Fitting a nanobody to ribosomal protein uL23

This site on uL23, a protein of the large ribosomal subunit of Staphylococcus aureus, mixes two kinds of chemistry. Greasy loop side chains lie near charged and polar groups, so a binder has to cover the former without stripping water from the latter and leaving them unpaired.

The target sequence: MEARDILKRPVITEKSSEAMAEDKYTFDVDTRVNKTQVKMAVEEIFNVKVASVNIMNYKPKKKRMGRYQGYTNKRRKAIVTLKEGSIDLFN

The starting nanobody: QLQLVESGGGLVQAGGSMRLSCAASGTGPIALAGWHRQAPGKQRELVAKIIRRRTTYDDSVKGRFTISRDNTKNTVYLQMNSLKVEDTAVYYCAAIVDDDNYPAYWGQGTQVTVSS

Predicted complex (target, then binder):
């Protein structure tokens, strides 16, 4: 699994935006990856040093679609704390 | 879904000032906006970004450039003062929308030329 397959997209909310002042960046990641894979992917893609990774799992939830019900997709997020460098989220 | 249109570029003498605008149209609030530039023969580089009220600048433009936004007009600005010839580049507006799974949106760019 290549680094670009591990990191899906940045997650930018009010909370994650405030965390960036503390060198913390939040990403949607592949649901099959662990902390070590996320650390390696971030360091490879952005040429930075990662201090820690915190993983959060989001279970599928019921979602109403008119008179039908379905489920949201399983999601995994990683909060990556940097030791060195910075990340350009536009790239 | 989100469309970005830059304006305000052109020709200016060194030491002069210029203000770039980036009008955003489409759905969703902008969570992160920024300006990049690409000089001839060089890679595109981040110049400034704004998240909520927090601004960040490249060292080469600190104290000379100011990024700001007007949420009522859904517009992002770059005020460029004390312009130098090395600021000559195509300037691109970029934005990321809250809770959007799409990649960053980019404008088409506006040329800024600083003459000595």

Residues are numbered sequentially along each chain, not by an antibody scheme. All structures and binding effects here are computed estimates that experiments would need to confirm.

In the starting model, binder residues L32, H36, L46, A94, A104 and W106 surround target F90, and H36 also hydrogen bonds to target D88. Binder A31, L32 and I96 cover target I12. CDR2, the second of the nanobody's three binding loops, faces a target helix. Each mutant is built from the running best and compared with it.

The first mutant is G34W, at a CDR1 glycine that grazes target F90. The predicted consequence is weaker binding, so the starting design stays. The model finds no reliable placement for the mutant, perhaps because an indole ring needs more room than exists beside F90.

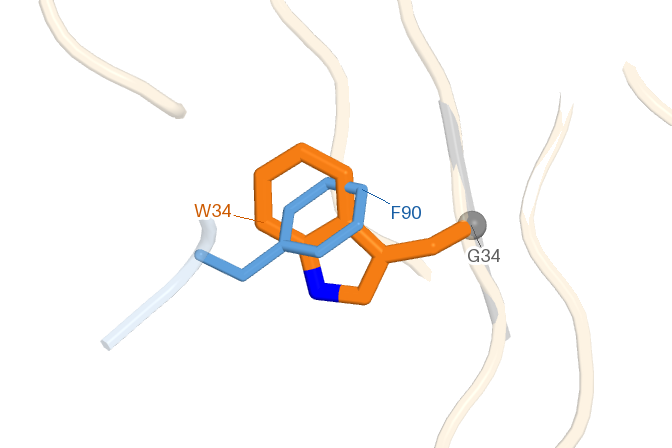
G34W overlaid on the earlier pose near target F90, with the old residue in gray, the new one in orange and the target in blue. In every panel, a dashed line is a polar contact in that particular model; the text follows the consensus of the predictions, so the two can differ.

I51S replaces a CDR2 isoleucine that rests against S17 and M20 of the target helix. In this variant, the modelled interaction is strengthened, and it becomes the running best. The serine only brushes target S17, so added contact does not explain the gain. A small polar side chain may suit this helix better than a branched hydrocarbon.

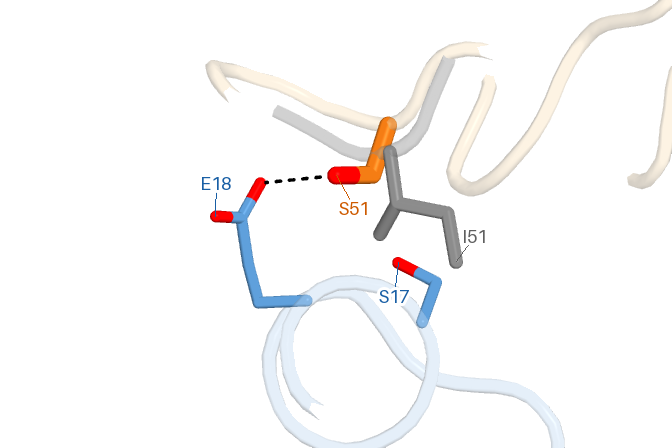
I51S beside target S17 and E18, with the old binder overlaid on the new pose.

A33D changes a CDR1 alanine at the fringe of target F90. Introducing it sharply lowers predicted affinity, and it is dropped. No dependable pose emerges. A plausible cause is the cost of burying a carboxylate near a hydrophobic cluster.

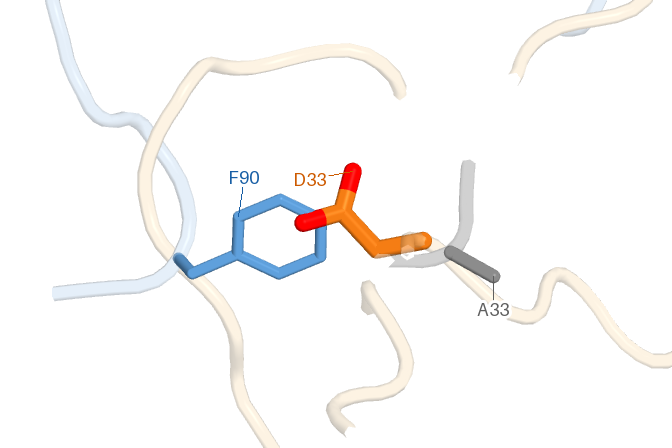
A33D overlaid on the earlier pose near target F90.

S51L/A104S alters the serine that brushes target S17 and a CDR3 alanine lying against target F90. The computed result is much weaker binding, and neither replacement is kept. The complex has no trustworthy pose. Renewed bulk at the helix, a hydroxyl beside the phenyl ring, or both could be responsible.

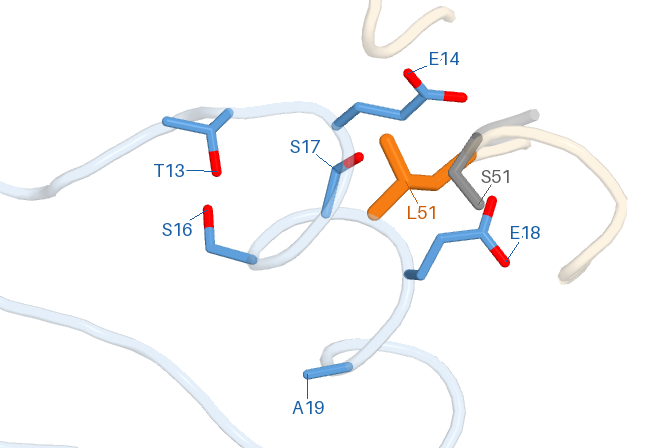
S51L overlaid on the earlier pose near target T13, E14, S17 and E18.

R52Y/R53S removes two CDR2 arginines, which form salt bridges with target E14 and E18 respectively. The interaction is predicted to strengthen, and both replacements carry forward. Binder Y52 lies across target I12, T13 and E14, while S53 makes no lasting contact. A broad ring may be worth more than salt bridges that compete with water, though neither replacement is tested alone.

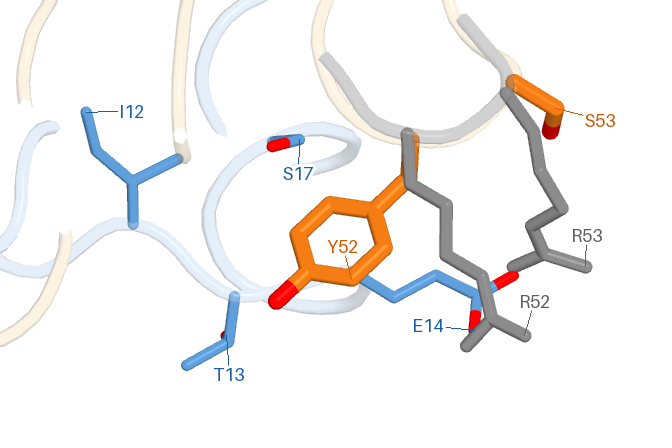
R52Y/R53S near target I12, T13, E14 and S17, with the old binder overlaid on the new pose.

Y52N/A95I/D100E/A104I changes that tyrosine and three CDR3 residues: A95 and D100 skim target F90 and R9 respectively, and A104 sits against F90. Introducing the set lowers expected affinity, so it is discarded. Binder N52 hydrogen bonds to target E14, the other replacements keep similar contacts, and binder Y102 gains contacts with target V11 and I12. Those gains may not repay the loss of the ring's packing and of a hydrogen bond that binder S51 makes to target S17 in the running best.

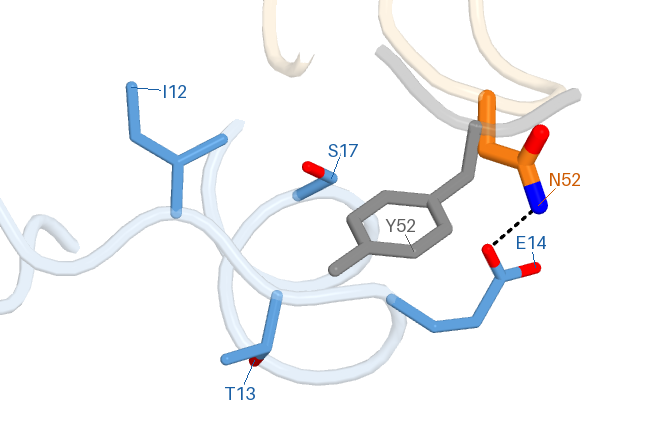
Y52N beside target I12, T13, E14 and S17.

In L32I/A33W/A94W/D100Y, the old L32 contacts target I12, L89 and F90, A94 presses on F90, and A33 and D100 lightly touch F90 and R9 respectively. The predicted consequence is a large loss of binding, and the set is dropped. With no reliable pose, the cause is uncertain, but two tryptophans could well overfill the space around target F90.

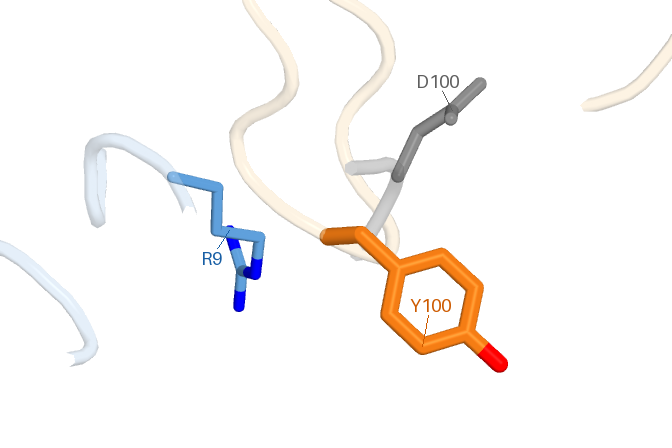
D100Y overlaid on the earlier pose near target R9.

S51G/D100N removes the hydroxyl bonded to target S17 and neutralizes the aspartate near target R9. In this variant, the computed interaction is weakened, so the running best stands. Both new residues only graze those partners. The lost hydrogen bond is a likely contributor, suggesting that smallness is not all that serine offers.

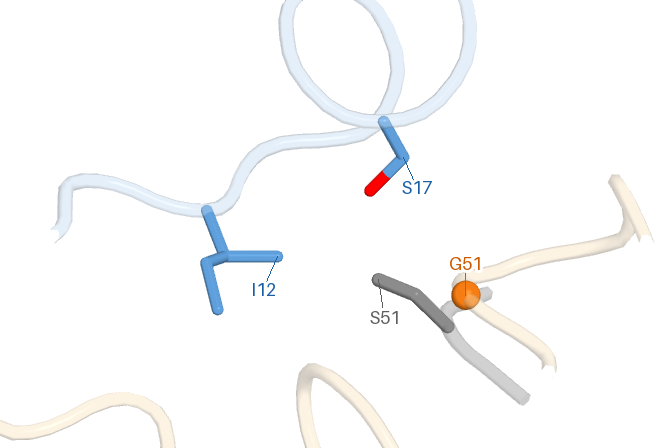
S51G beside target I12 and S17.

G34D returns to the CDR1 glycine at the edge of target F90. Introducing aspartate greatly lowers predicted affinity, and glycine stays. D34 does contact F90, but binder H36 and L46 lose that ring, and H36 loses its hydrogen bond to target D88. Together with G34W, this suggests that position 34 serves best by leaving room.

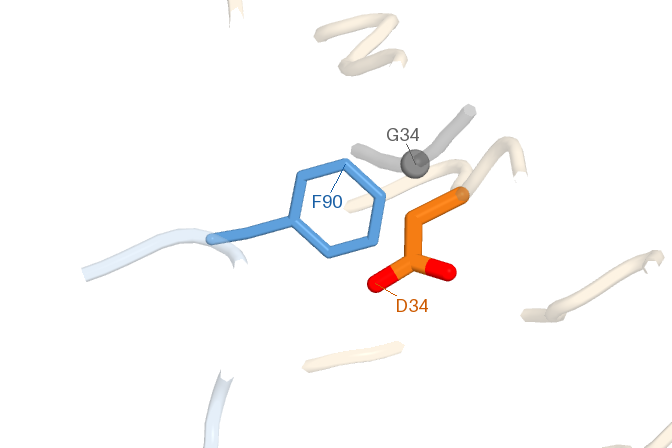
G34D beside target F90.

S53G/N101E changes a CDR2 serine with no stable partner and a CDR3 asparagine that skims target K8 and R9. The modelled effect is stronger binding, giving a new running best. G53 stays out of steady contact and E101 remains peripheral. Elsewhere, binder I96 leaves target I12 and binder D99 approaches the like-charged target D28, so the contacts do not explain the gain. Longer-range attraction between the glutamate and the two basic residues is one possibility.

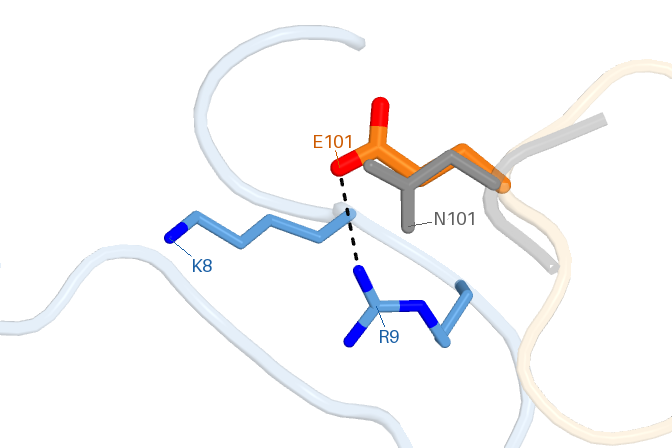
N101E beside target K8 and R9.

Y102M/A104P replaces a CDR3 tyrosine that lies against target R9 and P10 and hydrogen bonds to the target backbone at L89, along with the alanine on target F90. The interaction is predicted to weaken, and the pair is set aside. P104 retains contact with F90, but M102 finds no steady partner, which points to the lost tyrosine contacts.

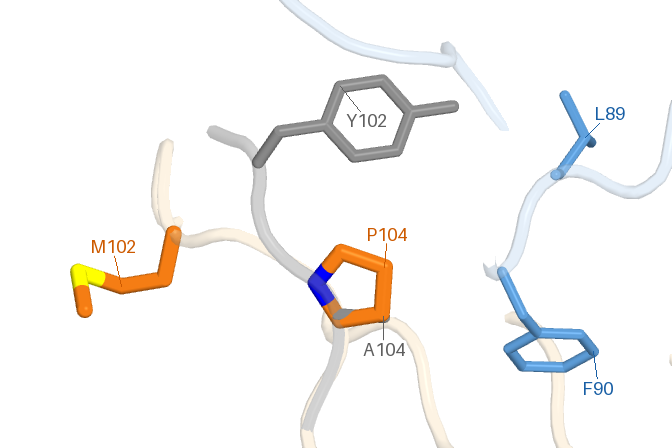
Y102M/A104P near target L89 and F90, with the old binder overlaid on the new pose.

Y102M alone replaces the same tyrosine, with its contacts to target R9, P10 and L89. Introducing it lowers computed affinity, leaving the running best unchanged. Methionine again fails to settle on the target, and binder I96 loses target P10. In this version of the loop, it apparently cannot stand in for the ring and hydroxyl.

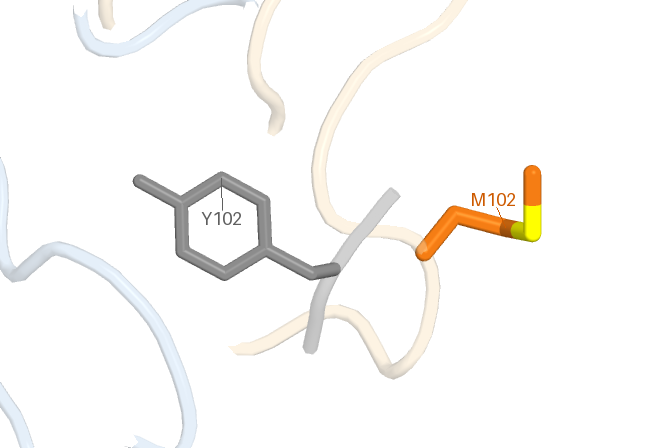
Y102M, with the old binder overlaid on the new pose.

P103R/A104P shifts a proline one step along CDR3, replacing a residue with no steady target contact and the alanine against target F90. The predicted consequence is roughly preserved binding, and the mutant is not adopted. R103 has no stable partner, and P104 touches F90. Binder I96 and Y102 gain target I12, while I96 loses target P10 and binder R54 loses target S17, so gains and losses may cancel.

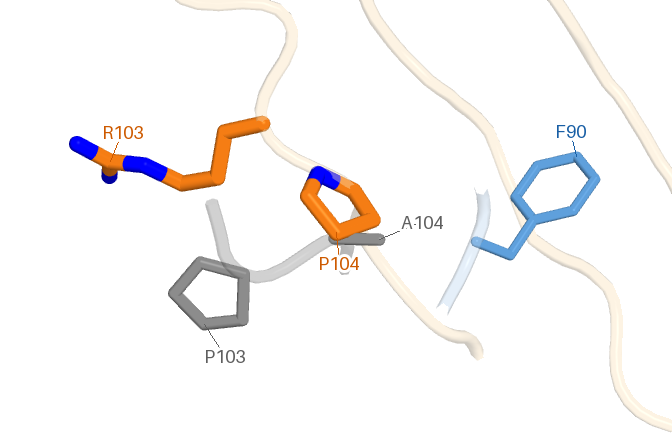
P103R/A104P near target F90.

S51V/Y52F/V97P/E101N changes the serine bonded to target S17, the tyrosine across target I12 to E14, a CDR3 valine without a regular partner, and the glutamate near target K8 and R9. In this variant, the modelled interaction is weakened, and the set is dropped. F52 keeps the ring contacts, V51 touches S17 without a hydrogen bond, and P97 and N101 have no steady contact. The missing serine hydroxyl or glutamate charge could account for the decline.

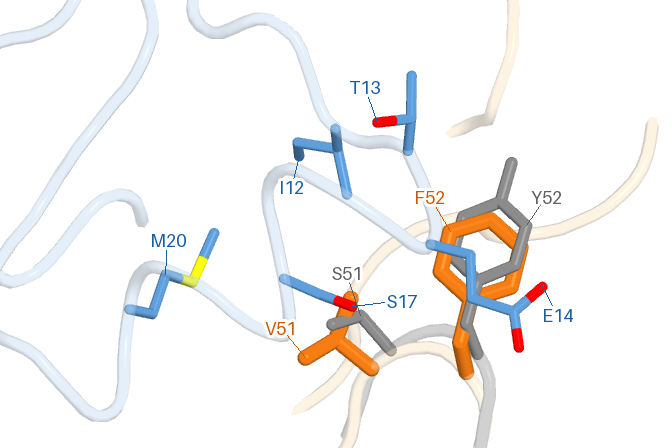
S51V/Y52F near target I12, T13, E14, S17 and M20.

V97P/Y102M/P103R/A104P combines four CDR3 replacements. The old V97 and P103 lack steady partners, Y102 engages target R9, P10 and L89, and A104 meets target F90. Introducing all four raises predicted affinity, making this the running best. M102 now rests on target P10 and I12, and P104 holds F90, while P97 and R103 make no lasting contact. Binder I96 moves from target P10 to I12, and binder D99 is no longer close to target D28. Each replacement has already appeared in a mutant that brought no gain, so the benefit seems to depend on the combination, perhaps because the new proline pattern reshapes the loop and presents methionine to the target.

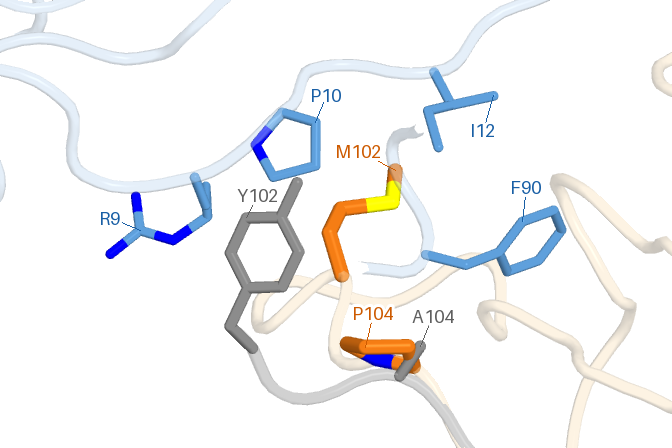
Y102M/A104P near target R9, P10, I12 and F90, with the old binder overlaid on the new pose.

S51I/Y52R restores two starting residues in place of the serine bonded to target S17 and the tyrosine now on target T13 and E14. The computed consequence is far weaker binding, and the reversal is rejected. I51 touches target S17 and M20, while R52 touches E14 without its original salt bridge. This fits a preference for a small hydrogen bonding residue next to an aromatic ring.

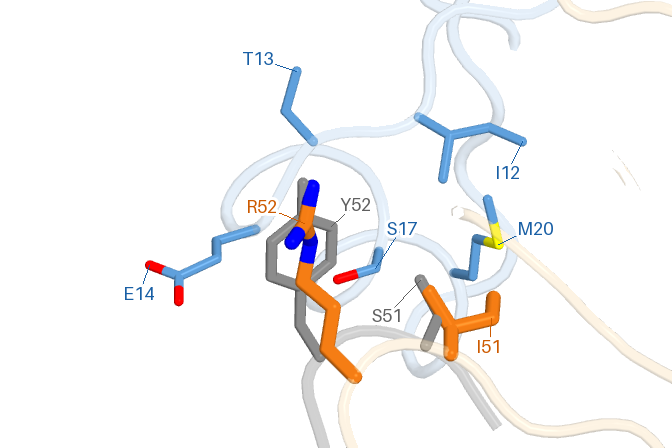
S51I/Y52R near target I12, T13, E14, S17 and M20.

Y52F/A95G trims the hydroxyl from the tyrosine on target T13 and E14, and the methyl from an alanine that grazes target F90. The predicted interaction is about the same, so the running best stays. F52 covers target I12, T13 and E14, and G95 remains marginal. The ring at position 52 probably matters more than its hydroxyl.

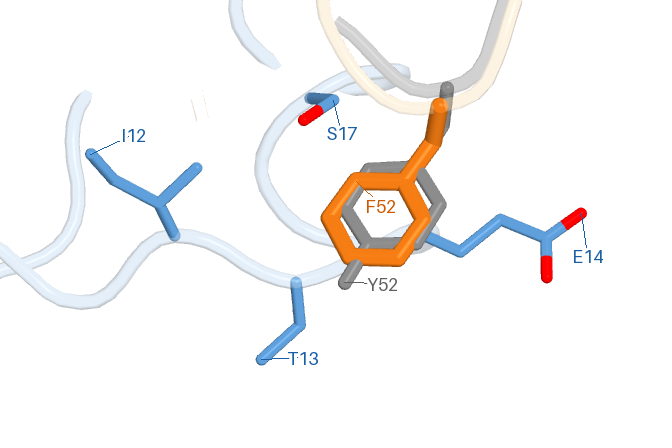
Y52F beside target I12, T13, E14 and S17.

The overall best design carries I51S/R52Y/R53G/V97P/N101E/Y102M/P103R/A104P and is predicted to bind far better than the start, with a confidently modelled interface.

Its sequence: QLQLVESGGGLVQAGGSMRLSCAASGTGPIALAGWHRQAPGKQRELVAKISYGRTTYDDSVKGRFTISRDNTKNTVYLQMNSLKVEDTAVYYCAAIPDDDEMRPYWGQGTQVTVSS

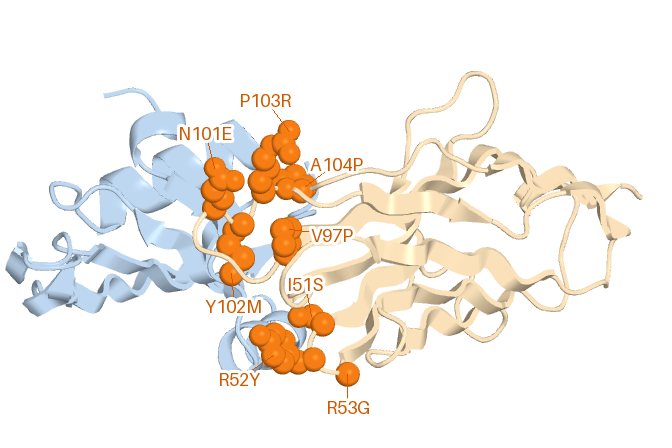
The final complex, with the target in pale blue, the binder in pale orange and side chains that differ from the start as orange spheres.

The predictions favor a snug, largely nonpolar pocket for target F90, built from binder L32, H36, L46, A94, I96, P104 and W106, with H36 also bonding to target D88. Binder A31, L32, I96 and M102 extend the hydrophobic cover over target I12. Toward the helix, they favor serine at binder position 51 to bond with target S17 and an aromatic ring at 52, while binder R54 pairs with target E18. Glutamate at binder position 101 may help, though its effect is never isolated.

They disfavor bulky or acidic residues at binder positions 33 and 34, where alanine and glycine fare best, and greasy side chains at 51. At binder position 102, they favor keeping tyrosine unless the surrounding loop changes too, since methionine comes out ahead only alongside P97, R103 and P104.